# Fitting a minibinder to the helices of a glutathione S-transferase

A protein surface that mixes oily and charged groups poses an awkward problem. Covering its hydrocarbon side chains releases ordered water, but covering a polar group takes away water that the binder should replace with a partner of its own. Our target, a glutathione S-transferase family protein from Pseudomonadota, has such a surface, made of helices and the loops beside them.

The target sequence is: MIDRRIEAEGFASVMEAIRNTVAGLKDCAIAGPHSYAQIQDLIARSKQRVANFYSDLEQSLKTSAYVAGKGFSVADITTLVTIDFAINAISMPIPETAEAVKTWYAKVAARPSSQA

The starting binder, 67 residues with three helices, is: QLPFDEKEFARQQLELMRRMYREEFGMSDEEFDRRLVEPARAYLENGEPPPSAEASPIILLLLFLQN

The two are predicted to dock like this:
């Protein structure tokens, strides 16, 4: 339960920020068959949520080798992609003080399956 | 300054996920499409939530790819 909440909140936060920021997603701010306008003021709150996600992930990874526990799982894949979007789409890199997240990111990114 | 290339980034991330699921868990490309890509596409088109958290990142990738 605890690991899935952090993962889900992080992805939701990054998605919200991206959907309201990226010009190519105008009128697509919420998924589905209907159009929704982007909301500029929401971006700041979404980025605050992303910062909180990094903080929560840091605390979890201090005591867990991987996002969902002792072994590499789909949760690590989801989290890796979430962080890659945060870095590249909304310019929110892993905080310098998030040592456990940085260590985990390097470990997962070094896996042969993550390389071309 | 060069704009962020959303489509190329999304394409690269989708290939990354496909490769990681295949190599780490033995999931065929067909099974990946059925379990993750199809539910994500249905969410984007119809607004129905995906059946699992694992499909959630695919939603974003497909959103960029259809632009």
């Amino acid at each position: 339960m605890i690991d899935r909440r952090i993962e889900a909140e992080g992805f939701a936060s990054v998605m919200e920020a991206i959907r309201n920021t990226v010009a190519g997603l105008k009128d697509c701010a919420i998924a589905g068959p209907h159009s929704y306008a982007q909301i500029q003021d929401l971006i700041a709150r979404s980025k605050q949520r992303v910062a909180n996600f990094y903080s929560d992930l840091e605390q979890s990874l201090k005591t867990s080798a991987y996002v969902a526990g002792k072994g590499f799982s789909v949760a690590d894949i989801t989290t890796l992609v979430t962080i890659d979007f945060a870095i590249n789409a909304i310019s929110m890199p892993i905080p310098e003080t998030a040592e456990a997240v940085k260590t985990w990111y390097a470990k997962v990114a070094a896996r042969p399956s993550s390389q071309a | 300054q060069l704009p962020f290339d959303e489509k190329e980034f999304a394409r690269q991330q989708l290939e990354l996920m496909r490769r990681m699921y295949r190599e780490e868990f033995g999931m065929s490309d067909e099974e990946f499409d059925r379990r993750l890509v199809e539910p994500a596409r249905a969410y984007l088109e119809n607004g129905e939530p995906p059946p699992s958290a694992e499909a959630s990142p695919i939603i974003l990738l497909l959103l960029f790819l259809q632009n």

Every structure and outcome here comes from computer prediction, with no laboratory measurement behind it. Each mutant carries one replacement and is compared with the current lead, which at first is the starting design.

## The ends of the chain

N67H, at the binder's C-terminus, leaves the modelled interface about where it was. The asparagine only grazes target G24 and L25, while the histidine rests against target C28. A terminal residue is often mobile, which may be why the new contact counts for little. The replacement is not kept.

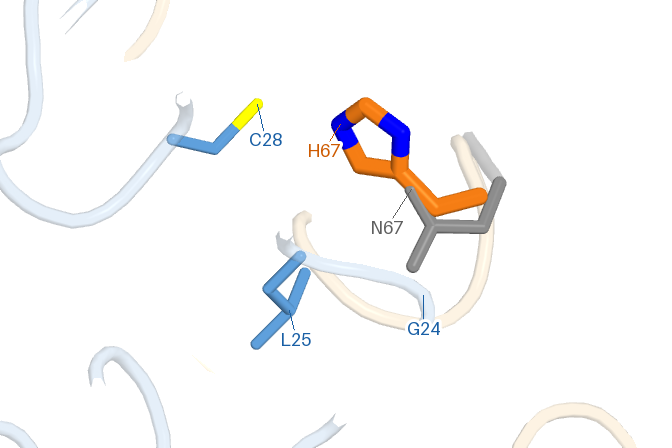
N67H beside target G24, L25 and C28, with the old side chain in gray, the new one in orange and the target's residues in blue. In every panel, a dashed line is a polar contact in that particular model; the text counts only contacts that most of the models share.

Q1N, at the other end, makes no appreciable difference either. Neither amide stays in contact with the target, so shortening the side chain has little to act on. The starting design remains the current lead.

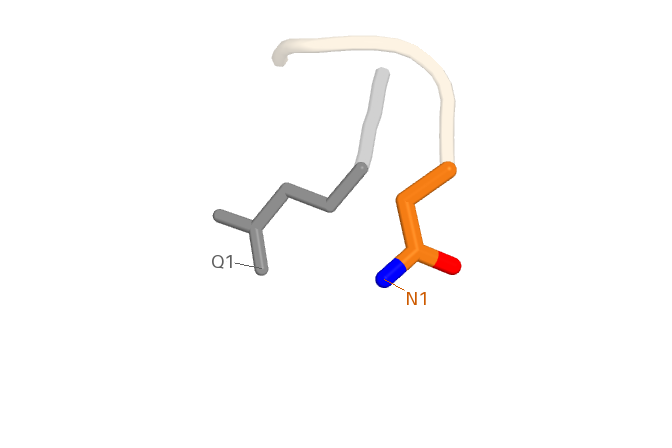
Q1N, with no target residue near enough to be drawn.

## Along the first helix

With M20T, the modelled interface deteriorates. Binder M20 reaches across target F72, I77, L80, S113 and S114. Threonine keeps F72, I77 and S113 but loses the other two. Binder L16 picks up target L80, yet binder Y21 and F25 both let go of target I77, and binder E6 leaves target V22. A short, polar, branched side chain probably cannot fill the space that methionine occupies, so M20 stays.

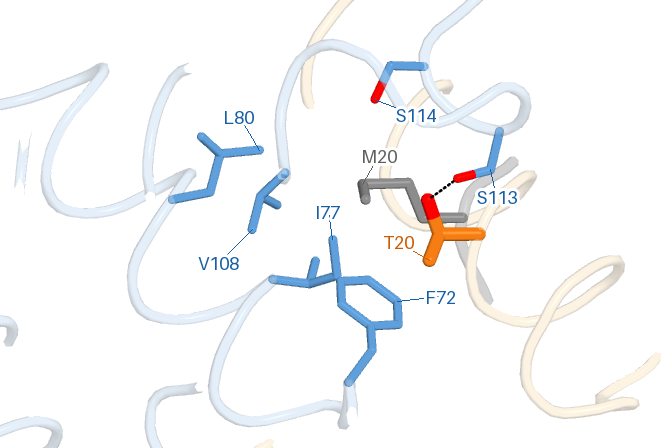
M20T among target F72, I77, L80, V108, S113 and S114.

The F9E mutant is expected to bind about as well as the current lead. Binder F9 lies against target D84, F85 and N88. Glutamate gives up D84, stays with the other two and forms a hydrogen bond to N88. Elsewhere, binder Q13 and L63 gain contact with target V81 and A31, while binder S56 and L60 lose target F11 and F85, respectively. The gains and losses may simply cancel, and F9 is retained.

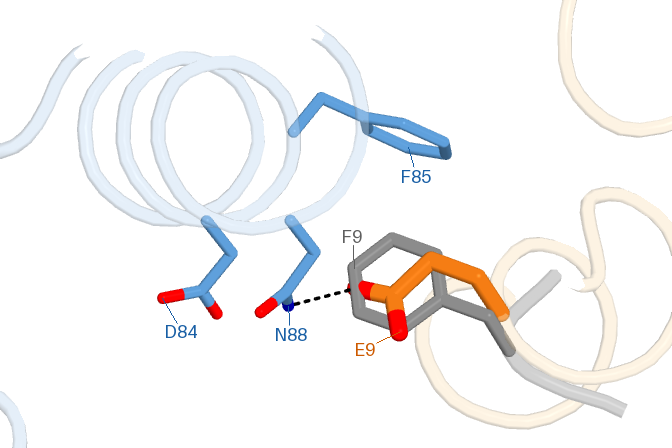
F9E next to target D84, F85 and N88.

Q13M, one turn along, also leaves the modelled interface much the same. Binder Q13 brushes target V81 and D84, and methionine settles against D84. An oily side chain has little to offer a carboxylate, which could explain why the closer contact brings no benefit. The current lead keeps its glutamine.

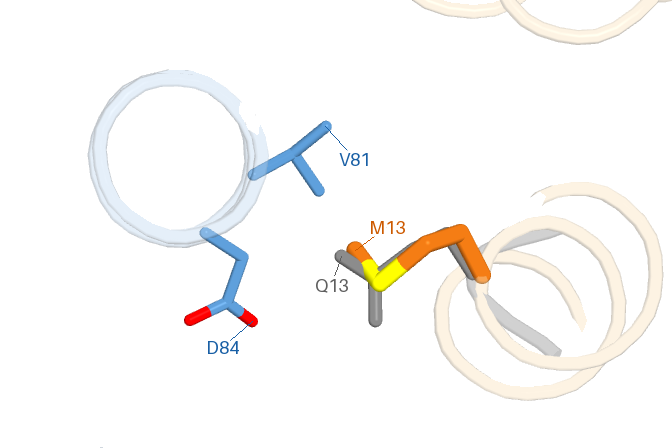
Q13M near target V81 and D84.

## Around the target's V74 and V22

E54F, in the binder's third helix, has no clear effect on predicted binding. Both the glutamate and the phenylalanine touch target V74. An aromatic ring might seem the more natural neighbor for valine, but it finds no further steady partner, and the replacement is set aside.

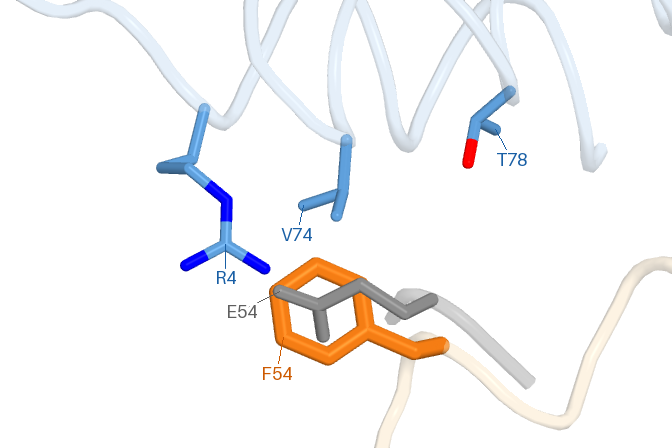
E54F with target R4, V74 and T78.

With E6Q, in the first helix, the modelled interface improves. Binder E6 sits against target V22, whereas glutamine only skims V22 and G24, so the contacts do not explain the gain. One possibility is that a neutral amide is easier to accommodate beside this nonpolar loop than a charged carboxylate. This mutant becomes the current lead, and Q6 is carried forward.

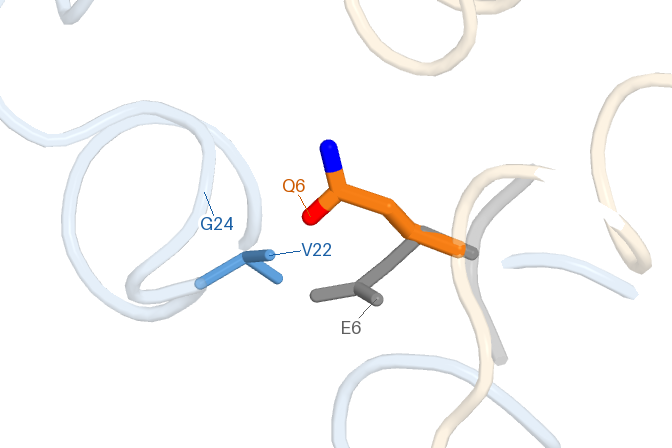
E6Q beside target V22 and G24.

## The patch around the target's I77

Y21F is expected to be a weaker binder than the current lead. Either ring at binder position 21 contacts target V74 and I77. The mutant even adds a backbone hydrogen bond between binder L44 and target G32, and brings binder P57 against target V81. Nothing here accounts for the decline. The missing hydroxyl may matter for solvation or for the binder's own structure, but that is conjecture. Y21 stays.

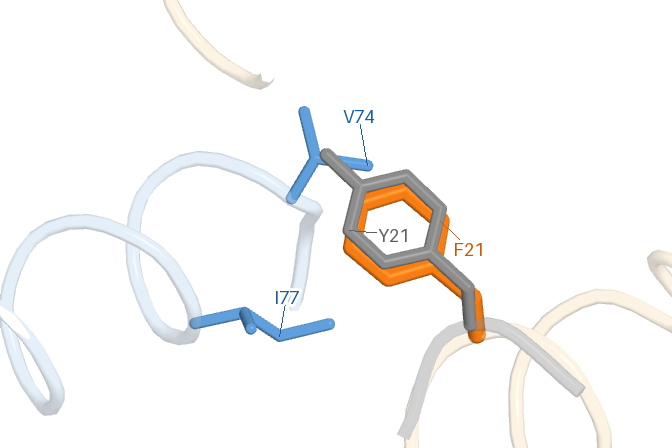
Y21F against target V74 and I77.

The modelled interface deteriorates with M20Y. Like methionine, tyrosine contacts target F72, I77 and L80, but it trades S113 for V108 and P112 and forms a hydrogen bond to the V108 backbone.

Its neighbors shift too. Binder R19 and E23 move against target P112, and E23 bonds to the backbone of target S113. Meanwhile, binder L16 loses target S114, and the hydrogen bonds from binder R19 to the target's Q115 backbone and from binder E24 to target S113 disappear. Together with the threonine result, this suggests a space suited to a long, flexible side chain, which a rigid ring fills only by disturbing its surroundings. M20 is kept.

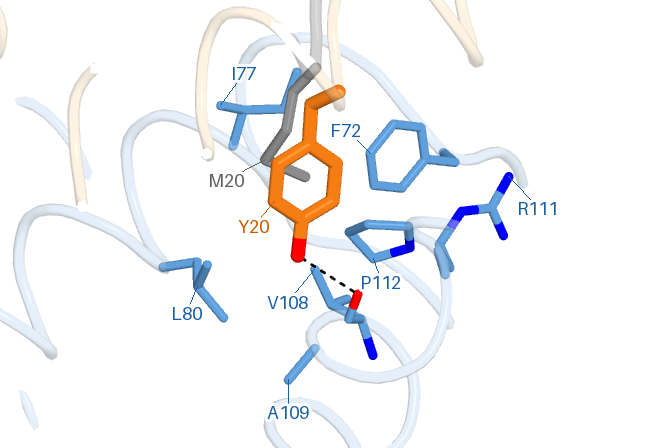
M20Y among target F72, I77, L80, V108, A109, R111 and P112.

## The third helix, facing the target's M15

L60E is expected to be a stronger binder. Binder L60 has conventional hydrophobic contacts with target M15, I18 and F85. Glutamate lies along target F11 and M15 and forms a salt bridge with target R19. Its methylene groups can cover nonpolar surface while its tip meets the positive charge, a plausible source of the gain.

Farther away, binder Q6 settles onto target V22, and binder Q13 exchanges its contact and hydrogen bond with target D84 for contacts with V81 and F85. Binder Y43 loses target A31. The current lead now carries both E6Q and L60E.

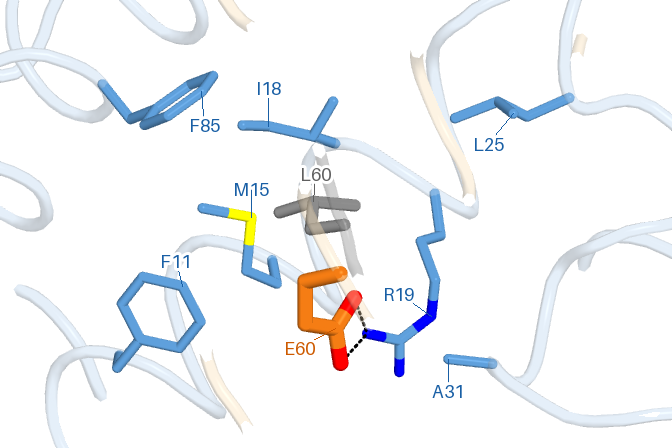
L60E with target F11, M15, I18, R19, L25, A31 and F85.

## The rim of the interface

L16M, in the first helix, leaves predicted binding essentially level. Binder L16 touches target S114, and methionine extends to L80 as well. At the same time, binder Q13 leaves target V81 and recovers its hydrogen bond to D84. The extra reach brings no net advantage, so L16 remains.

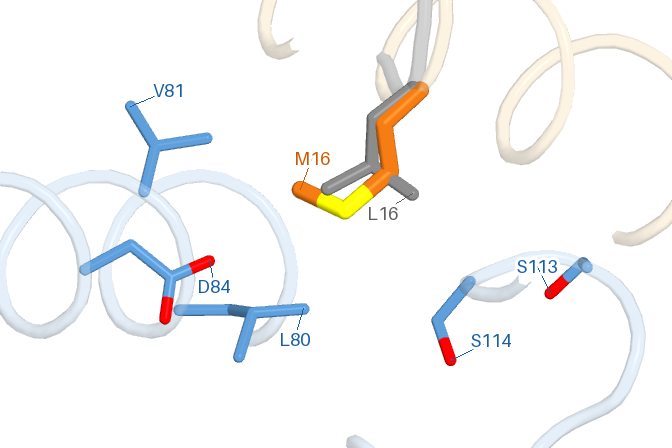
L16M near target L80, V81, D84, S113 and S114.

N67H, now made in the current lead, again has little effect on the modelled interface. Here the asparagine already rests on target L25, and histidine keeps that contact while adding C28. In both backgrounds, then, reaching C28 from the binder's tail earns nothing noticeable. The asparagine is retained.

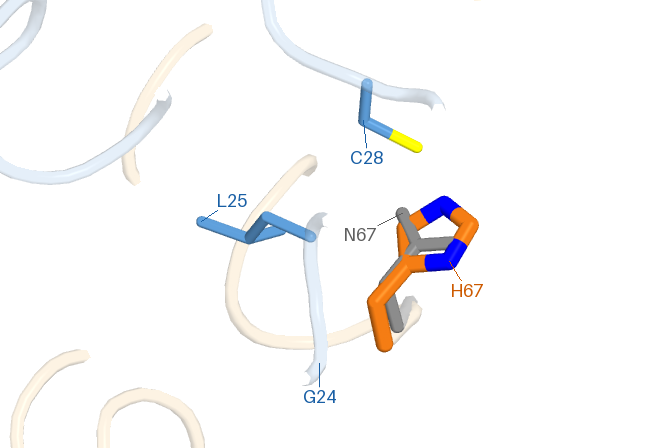
N67H in the current lead, beside target G24, L25 and C28.

## Beside the target's F11

The modelled interface deteriorates when P57I is introduced into the third helix. Binder P57 contacts target F11, and isoleucine reaches both F11 and T78, while binder A53 and S56 come up against target E7. However, binder Q6, Q13 and L44 lose target V22, V81 and G32, respectively. Such scattered losses suggest that the binder sits differently, perhaps because isoleucine is bulkier or because proline helps shape this stretch of backbone. The proline stays.

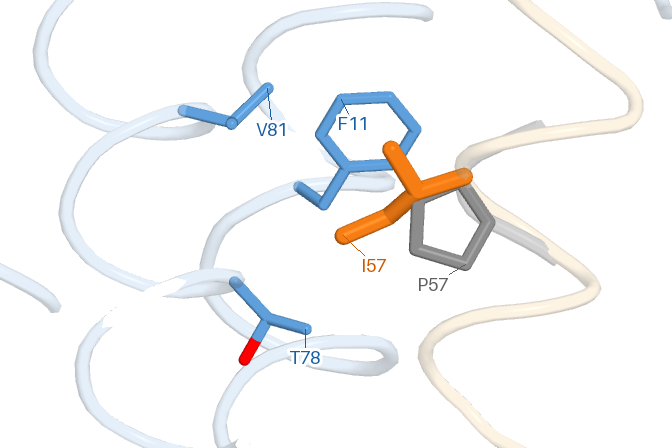
P57I with target F11, T78 and V81.

E60Y makes for a weaker predicted binder. Tyrosine keeps the glutamate's contacts with target F11 and M15 and also lies against R19 and A31, but it cannot form the salt bridge. Binder Q6, L44 and L63 lose target V22, G32 and R19, respectively. In return, binder Q13 gains a hydrogen bond to target D84 and binder E54 touches target V74.

Glutamate has now outperformed both leucine and tyrosine at this position, which supports the inference that pairing with the target's arginine matters more than nonpolar bulk. E60 is kept.

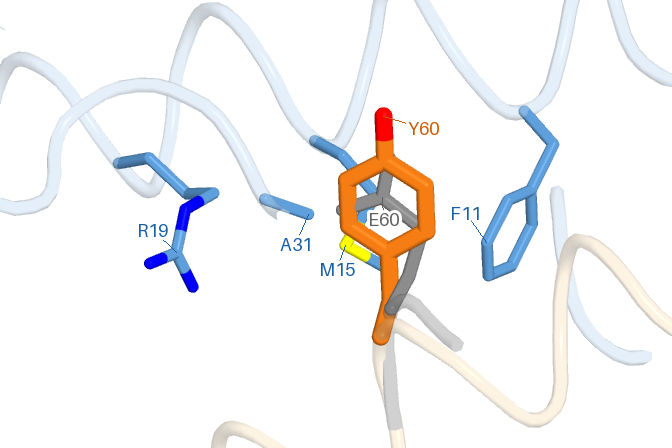
E60Y against target F11, M15, R19 and A31.

## The loops at the target's S114 and G32

L16N leaves the modelled interface roughly unchanged. Asparagine loses the leucine's contact with target S114 and finds no lasting substitute. Binder R19 gains a hydrogen bond to the backbone of that serine, while binder M20 slips off target F72. With leucine, methionine and asparagine all faring alike, position 16 appears to contribute little. The current lead keeps L16.

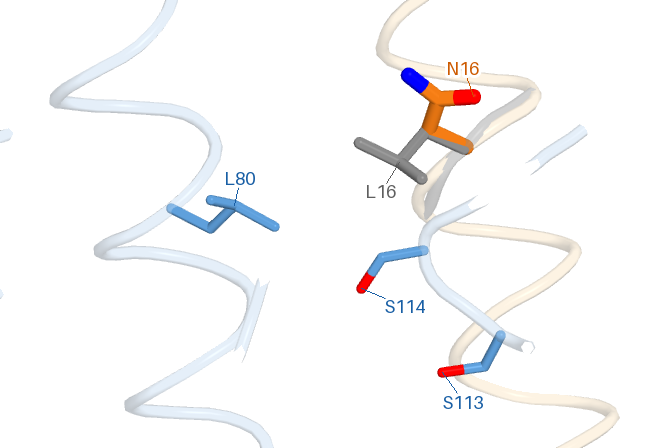
L16N near target L80, S113 and S114.

L44H, in the second helix, is expected to weaken binding. Binder L44 rests on target G32, whereas histidine makes only glancing contact with G32 and P33. The third helix rearranges as well: binder I58 meets target F11 and V81, and binder L61 meets target M15, but binder E60 loses both F11 and M15. Binder Q13 also leaves target F85. Leucine may provide a snug support against the glycine that a more polar ring cannot, so it stays.

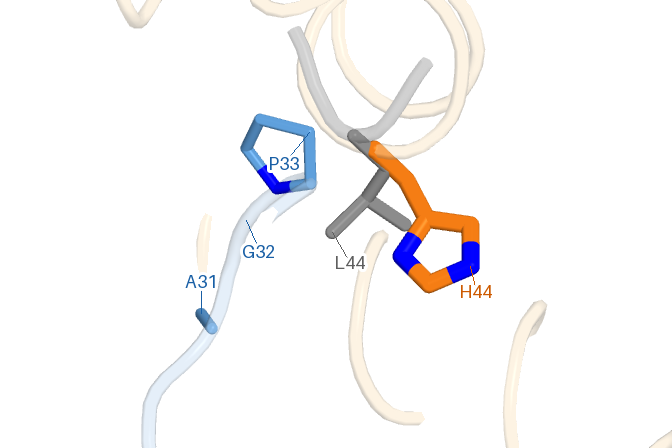
L44H beside target A31, G32 and P33.

## What the target wants

The best design overall carries E6Q and L60E. Its modelled interface is far better than that of the starting design, and it is predicted with confidence.

Its sequence is: QLPFDQKEFARQQLELMRRMYREEFGMSDEEFDRRLVEPARAYLENGEPPPSAEASPIIELLLFLQN

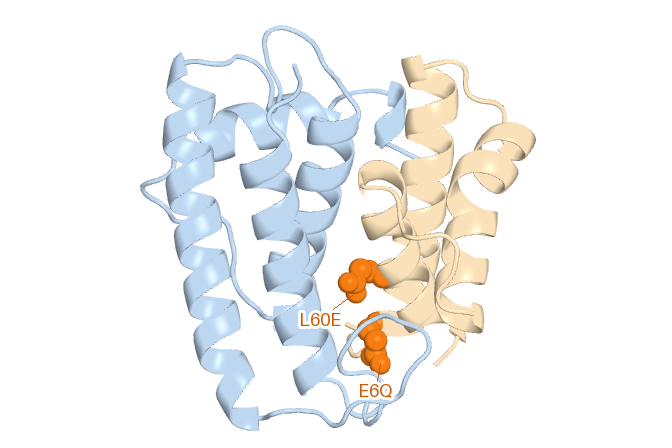
The final complex, with the target in pale blue, the binder in pale orange and the side chains of the E6Q and L60E replacements as orange spheres.

The predictions favor a hydrophobic center with well-placed polar partners around it. Binder M17, M20, Y21 and F25 cover the patch around target I77. Position 20 does best with flexible methionine, and position 21 prefers tyrosine to phenylalanine for reasons that remain unclear. Binder L61 and F64 cover target F85, and binder E24 pairs with target R111, although these residues, like M17 and F25, were never varied.

The predictions also favor glutamate at binder position 60, where it can reach target R19, and neutral glutamine over glutamate at position 6, beside target V22. Proline at 57 and leucine at 44 are worth preserving, apparently for how they seat the binder. Positions 1, 9, 13, 16, 54 and 67 tolerate the replacements tried without benefiting from them.

The changes to avoid, by these predictions, are a short polar residue or a bulky ring at binder position 20, the loss of the hydroxyl at 21 or the charge at 60, isoleucine at 57 and histidine at 44. Extra contact is a poor guide on this surface, since tyrosine at 20 or 60 and isoleucine at 57 all reach new parts of the target while the modelled interface deteriorates.